A glutamate midway along one helix sits at the heart of this binding site, among other acidic residues, glutamines and small hydrophobic patches. The target is the flagellar protein FlgN from Chromatiaceae, possibly a single domain of it, and the binder is a nanobody. Every structure and outcome here is a computational prediction, and none comes from an assay.

Target sequence: MGRLEQFADSLSRSVTLIHQLEESMLEELRAIESRAPDQLQTIVAEKLALVDQLEQETARQKQWVELEGRSFTPEGIDAFIAALDPSEALRGPWTKLRAGIERCDKLNKKNARLVEREQKRVAMSLRILKGEDNASSTYDLKGRPQTGRIQGRTISQA

Starting nanobody: QVQLVESGGGLVQPGGSLRLSCAASGSTSSIRLMGWYRQAPGEQRESVASMNSSGSTYYADSVKGRFTISRDNAKNTVALQMNSLKPEDTAVYYCHALERINGQRREYWGQGTQVTVSS

Here is the predicted structure of the unmutated complex.
């Protein structure tokens, strides 16, 4: 059966790609922490290329699993492997892929939070430099005219 | 280790086309990504397009549908076909390559080639 062998090859490529994505996300973390914007830009380019390649492999895998009557979920893929892999050759790669996906998900969330935190720090510094840290007297940061008050006092900008 | 040589820049009218080429030489077996960046005077360098070793591509939103990255022969050469050029595409275009050896990331940059789109 060529389909199972093609699935196994695709799964193996996904394992390689997820490990490369993890490497790239670890470098991203280092670039964020060292505030190296030029390195960060090229790391993001690498990540996006890896994600696109993973999506292509995933689409192929989804098609093969669904052609065998299984849903493309962890449970459905477990059942697909159990039913069609008598040598158990796919269990190891599947386990590695799931573990790698989980590690990449955690890294991605961490890196996103670090970037968000730095953006908030820059925004706060700019507000202080512009004298906006008393913004309750004019507009709030969402642009609403403020007629509320510090006990009846407002820094409304409407 | 890796040396990048760009060619193909020049002056073109709006709506015109140019084709940039970048040849990588040296120890190229570990290159995972090649691509193009550009920098206009006074601006930060920005990504334009890239291609990984398996042929997957990325394009900046500003060039999608107008620019095409491709590999020529031996996969150590990448090209950027630039169609429907606009004055805002005027910049120095740099070839970029990324390799990983034993987990270590290394980047290489060409010297740049000028693209000028006169309005």
């Amino acid at each position: 059966m060529g389909r199972l062998e093609q699935f196994a090859d695709s799964l193996s490529r996904s394992v390689t790609l997820i490990h490369q994505l993890e490497e790239s996300m670890l470098e991203e973390l280092r670039a964020i922490e060292s505030r190296a914007p030029d390195q960060l830009q090229t790391i993001v380019a690498e990540k996006l290329a890896l994600v696109d390649q993973l999506e292509q492999e995933t689409a192929r895998q989804k098609q093969w699993v669904e052609l065998e009557g299984r849903s493309f979920t962890p449970e459905g893929i477990d059942a697909f492997i159990a039913a069609l892999d008598p040598s158990e050759a796919l269990r190891g790669p599947w386990t590695k892929l799931r573990a790698g996906i989980e590690r990449c998900d955690k890294l991605n969330k961490k890196n996103a939070r670090l970037v968000e935190r730095e953006q908030k720090r820059v925004a706060m510094s700019l507000r202080i430099l512009k004298g906006e840290d008393n913004a309750s007297s004019t507009y709030d940061l969402k642009g609403r005219p403020q007629t509320g008050r510090i006990q009846g006092r407002t820094i409304s900008q409407a | 280790q890796v040396q990048l040589v760009e060619s193909g820049g020049g002056l073109v009218q709006p709506g015109g086309s140019l084709r940039l080429s970048c040849a990588a030489s040296g120890s190229t077996s570990s290159i995972r990504l090649m691509g193009w960046y550009r920098q206009a005077p006074g601006e930060q360098r920005e990504s334009v397009a890239s291609m990984n070793s398996s042929g997957s591509t990325y394009y900046a939103d500003s060039v999608k549908g107008r620019f095409t990255i491709s590999r020529d022969n031996a996969k150590n050469t990448v090209a950027l076909q630039m169609n429907s050029l606009k004055p805002e595409d005027t910049a120095v275009y740099y070839c970029h390559a990324l390799e990983r050896i034993n987990g270590q990331r290394r980047e290489y940059w060409g010297q740049g080639t000028q693209v000028t789109v006169s309005s």

Numbering is sequential along each chain, not by an antibody scheme. At the start, the nanobody's CDR3 meets that glutamate, target E46, along with E27, T42 and I43. CDR2 lies by target L48 and Q53, CDR1 reaches E23, and the framework covers Q41 and T42. Each step makes substitutions in the reference, the best nanobody so far.

Applied to the starting design, R100→K is predicted to be highly beneficial for binding. The CDR3 arginine forms a salt bridge with target E46; lysine keeps it and also pairs with E23 and E27. Its compact, flexible charged tip probably fits better among these carboxylates. Binder R105 also gains a salt bridge to E46. This variant becomes the reference.

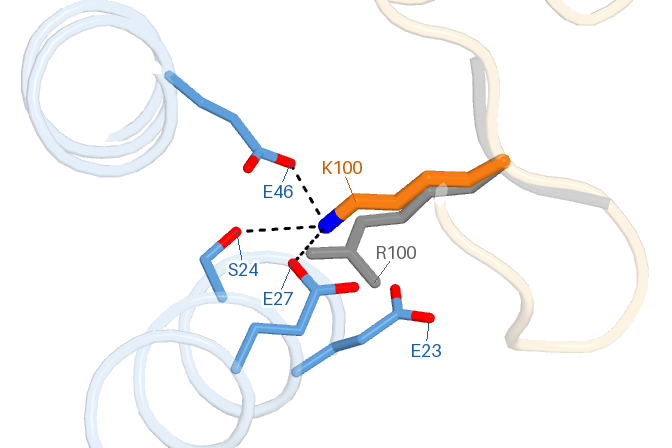
R100→K near target E23, E27 and E46, with the old binder laid onto the new pose, the old side chain gray, the new one orange and target residues blue. In every panel, a dashed line is a polar contact in that particular model; only those that persist from model to model count as bonds in the text.

With S56→G and Q104→R, the nanobody is predicted to bind more strongly than the reference. In CDR2, serine rests against target D52 and Q53, whereas glycine makes a backbone hydrogen bond to Q53. Binder N52 and T57 gain hydrogen bonds to the target's A49 backbone and D52, respectively, suggesting that the loop settles closer. Position 104 has no lasting contact either way, though its added charge could help. Both substitutions are kept.

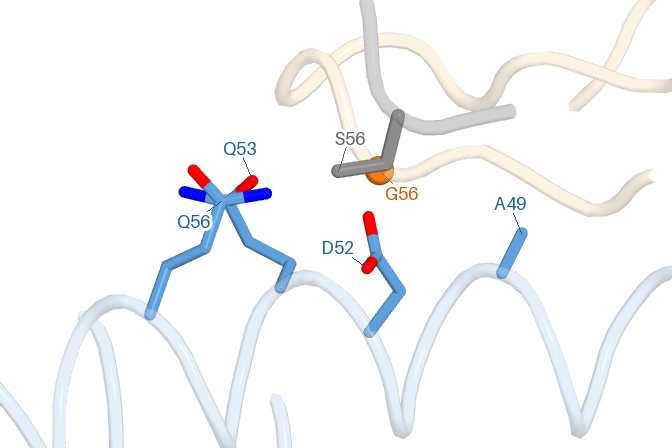
S56→G beside target A49, D52, Q53 and Q56.

Swap in K100→L and the expected result is a much weaker binder. Leucine cannot replace the lysine's salt bridges to target E23, E27 and E46, and the variant cannot be placed reliably on the target. This acidic patch appears to need a positive partner, so K100 stays.

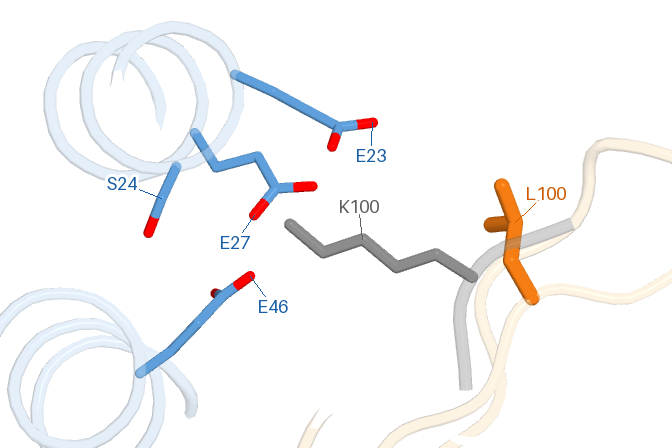
K100→L near target E23, E27 and E46, with the variant laid onto the earlier design's pose.

The modelled interaction suffers with G55→Q and L98→N. Position 55 only grazes the target with either residue. In CDR3, leucine lies against target E46, while the polar asparagine hardly reaches it. Binder K100 loses its salt bridge to E46, and binder R32 switches from E23 to E46. Disturbance around E46 is a plausible cause, and the pair is dropped.

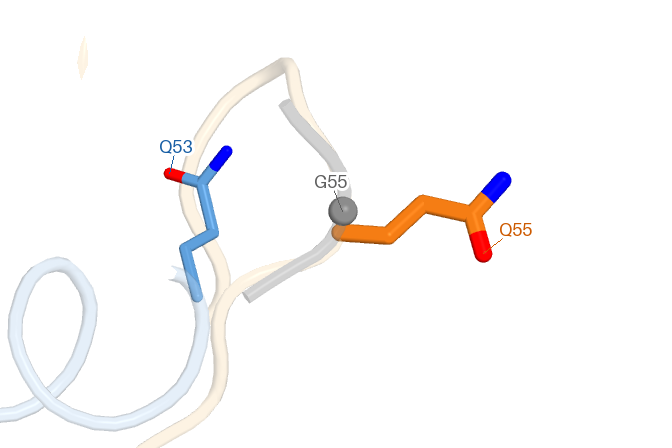
G55→Q beside target Q53.

Relative to the reference, G56→E with L98→V is predicted to disfavor complex formation. The new glutamate leans on target Q53 without glycine's backbone hydrogen bond, and adds negative charge near an acidic surface. Valine, shorter than leucine, only brushes target E46. Binder N52 also loses its hold on target A49. Either substitution could be responsible, and neither is kept.

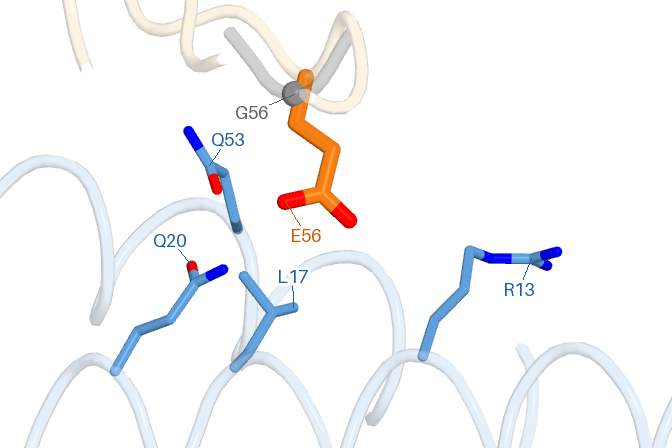
G56→E with target R13, L17, Q20 and Q53, the old binder laid onto the new pose.

For G56→L with R105→H, the prediction is much looser binding. In the reference, binder R105 forms salt bridges with target E27 and E46, hydrogen-bonds to T42 and lies against I43. Histidine is shorter and mostly uncharged, while leucine adds bulk where glycine's backbone meets target Q53. No dependable pose emerges to separate these effects, and the reference stands.

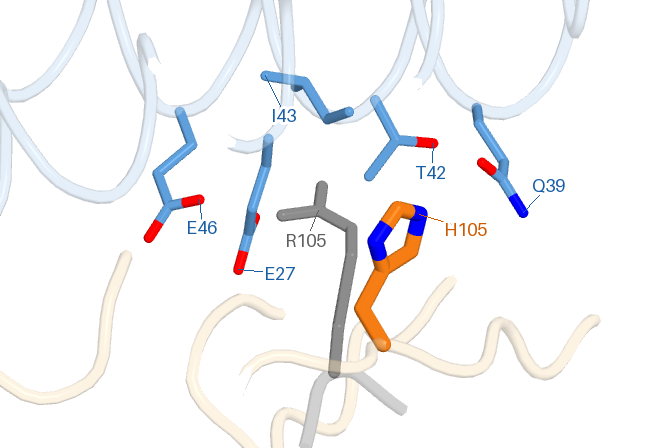
R105→H among target E27, Q39, T42, I43 and E46.

Together, T57→P and E107→D are predicted to be detrimental to binding. Binder T57 hydrogen-bonds to target D52 through both backbone and side chain. Proline has neither an amide hydrogen nor a hydroxyl, and those bonds disappear. Aspartate at 107 preserves the glutamate's contacts with target T42, which makes proline the likelier culprit. Both are discarded.

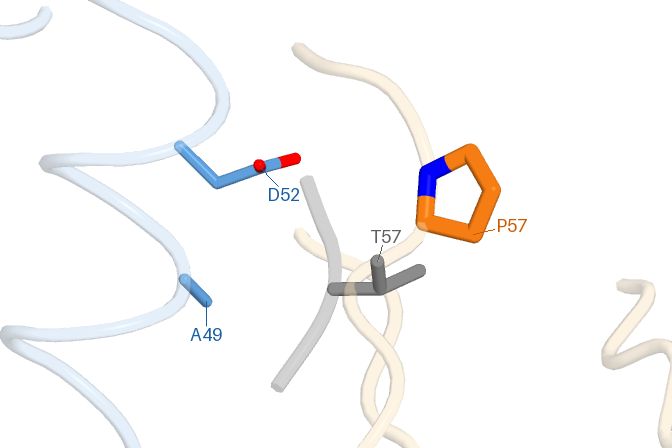
T57→P beside target A49 and D52.

The variant carrying N52→T and S54→G is computed to bind more strongly than the reference. Threonine gives up asparagine's hydrogen bond to the target's A49 backbone, but nestles against A49 and L50 and hydrogen-bonds to Q53. Its methyl and hydroxyl seem well matched to this mixed surface. At 54, serine's packing on target Q53 gives way to a backbone hydrogen bond from glycine. The two share the credit and enter the reference.

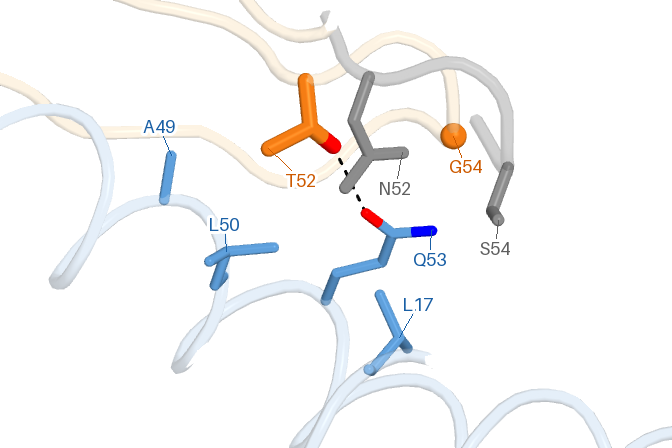
N52→T and S54→G with target L17, A49, L50 and Q53.

Introduce S50→L and L98→K, and the nanobody ends up a far weaker binder in the model. The new leucine rests on target A45, which serine only skims. Lysine at 98 forms salt bridges with target E27 and E46, but binder K100 loses those same partners. The lysines may be competing, or the bulk at 50 may shift the fit. Neither is retained.

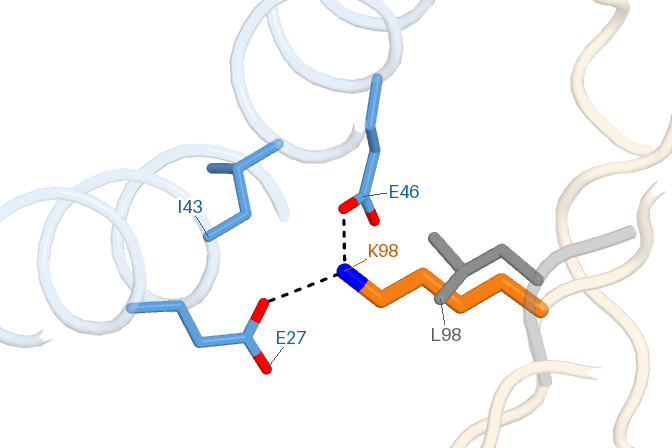
L98→K near target E27, I43 and E46.

The predicted interaction weakens with T52→I and G56→A. Isoleucine still covers target A49 and L50 but has no hydroxyl to bond with Q53. Alanine presses on Q53, where glycine now makes only glancing contact, and binder T57 loses its backbone hydrogen bond to target D52. Even a methyl group may displace this loop. The reference is unchanged.

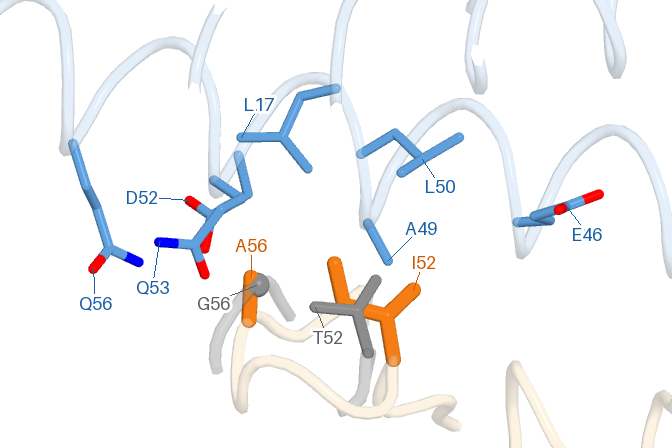
T52→I and G56→A with target residues including A49, L50, D52 and Q53.

In the computed complex, Y58→W with R105→Y seems to disfavor binding strongly. Tryptophan retains tyrosine's packing on target L48 and A49 but loses A45. Tyrosine at 105 lies against target E27, I43 and E46 and hydrogen-bonds to E46, yet cannot form arginine's salt bridges. Binder K100 also loses its bridges to E27 and E46. The depleted charge network probably matters, and the pair is set aside.

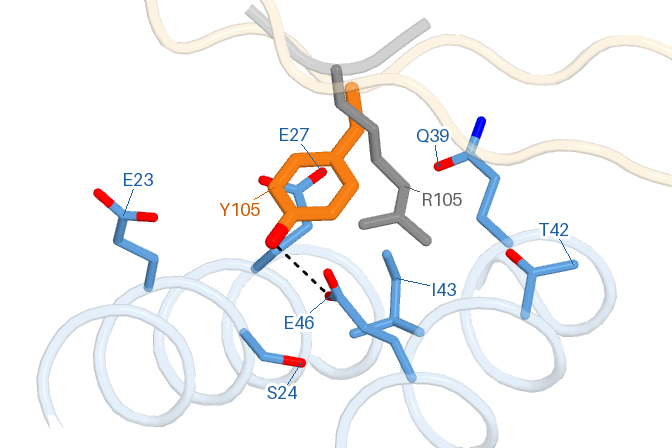
R105→Y with target residues including E27, T42, I43 and E46.

With G55→A and T57→I, binding is likely on par with the reference. Position 55 goes from marginal contact to a backbone hydrogen bond with target Q56. Isoleucine loses threonine's side-chain bond to target D52 but keeps the backbone one. The hydroxyl may be dispensable, or the gain and loss may cancel. The reference stays.

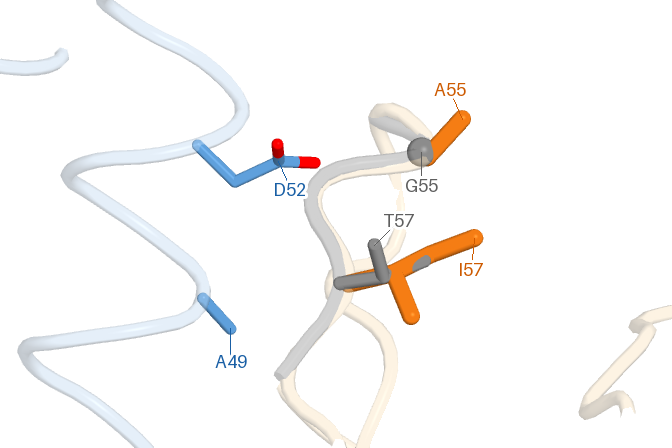
T57→I and G55→A, with target A49 and D52.

The combination of T57→V and E107→D is predicted to be about neutral for binding. Valine keeps the backbone hydrogen bond to target D52, and aspartate still hydrogen-bonds to target T42, though it no longer packs there. Since E107→D also accompanied T57→P, the comparison points to proline as the earlier problem, probably through the lost backbone bond. Nothing is carried forward.

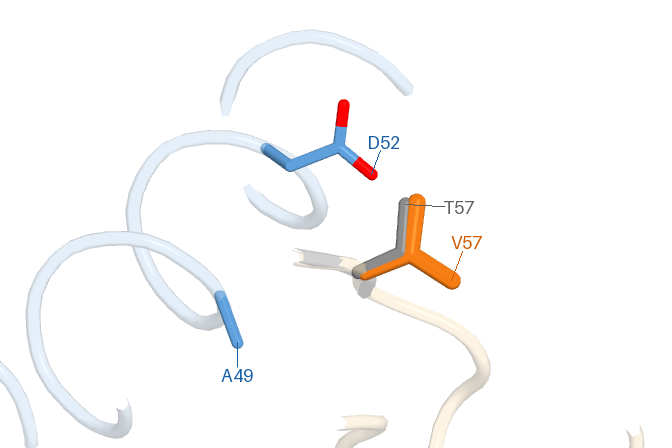
T57→V beside target A49 and D52.

Restoring two starting residues, T52→N and G56→S, gives a nanobody predicted to bind far more weakly than the reference. Asparagine keeps contact with target A49 and Q53 but not L50. Serine, unlike glycine, hydrogen-bonds to target D52, while binder T57 loses its bonds to that residue. The new bond apparently comes at the expense of the loop's fit, so T52 and G56 remain.

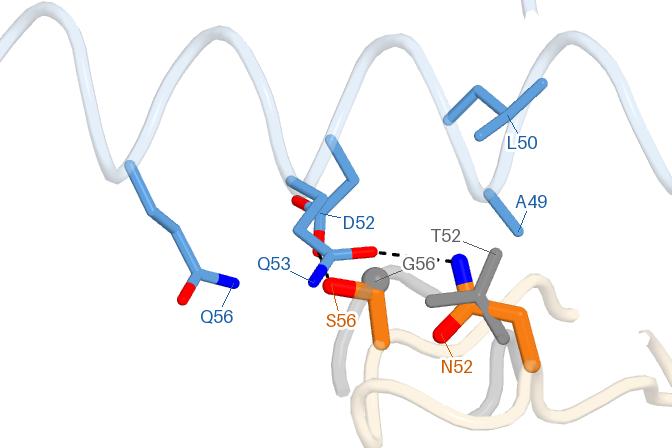
T52→N and G56→S with target A49, L50, D52, Q53 and Q56.

Swap in G56→K and K100→N, and the expected binding is much weaker. Neutral asparagine cannot sustain salt bridges to target E23, E27 and E46, and a long lysine replaces the glycine beside target D52 and Q53. The model finds no convincing pose, so the new contacts are unknown, but the outcome echoes K100→L. Neither substitution is kept.

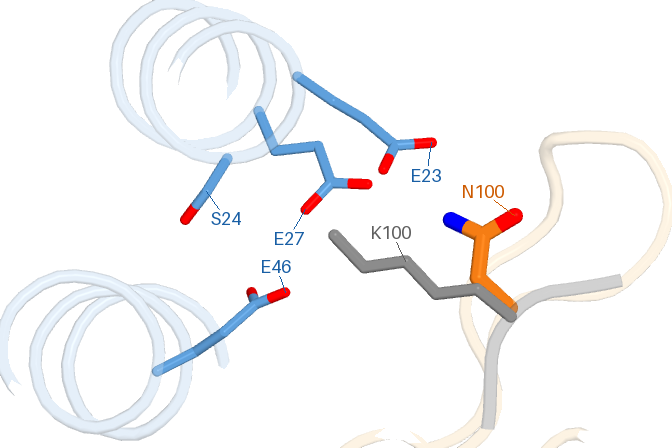
K100→N near target E23, E27 and E46, with the variant laid onto the earlier design's pose.

The best design overall combines N52→T, S54→G, S56→G, R100→K and Q104→R. It is predicted to bind far better than the start, with a confidently modelled interface.

Final nanobody: QVQLVESGGGLVQPGGSLRLSCAASGSTSSIRLMGWYRQAPGEQRESVASMTSGGGTYYADSVKGRFTISRDNAKNTVALQMNSLKPEDTAVYYCHALEKINGRRREYWGQGTQVTVSS

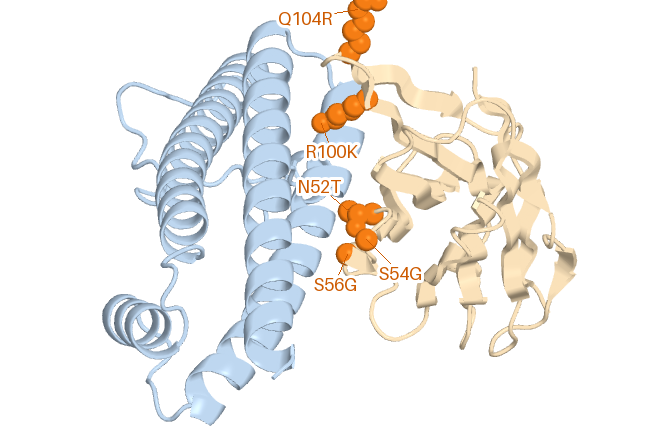
The final complex, with the target pale blue, the binder pale orange and side chains that differ from the start as orange spheres.

The predictions favor well-placed positive charge against the target's E23, E27 and E46. Lysine at binder position 100 has the clearest support, joined by arginine at 105 and leucine packing at 98. Against target A49, L50, D52 and Q53, they favor a compact CDR2: threonine at 52, glycine at 54 and 56, and a backbone free to hydrogen-bond at 57, where valine and isoleucine also appear tolerated. Binder R32 pairs with target E23, Y58 covers A45, L48 and A49, and the nanobody's Y37, H96, E107 and W109 surround target T42.

The predictions argue against neutral residues at 100 or 105, shorter or charged replacements at 98, proline at 57 and any of the side chains tried at 56. Most of these were tested in pairs, so their individual costs are inferred. A new salt bridge or hydrogen bond is a poor guide when it displaces one the binder already has.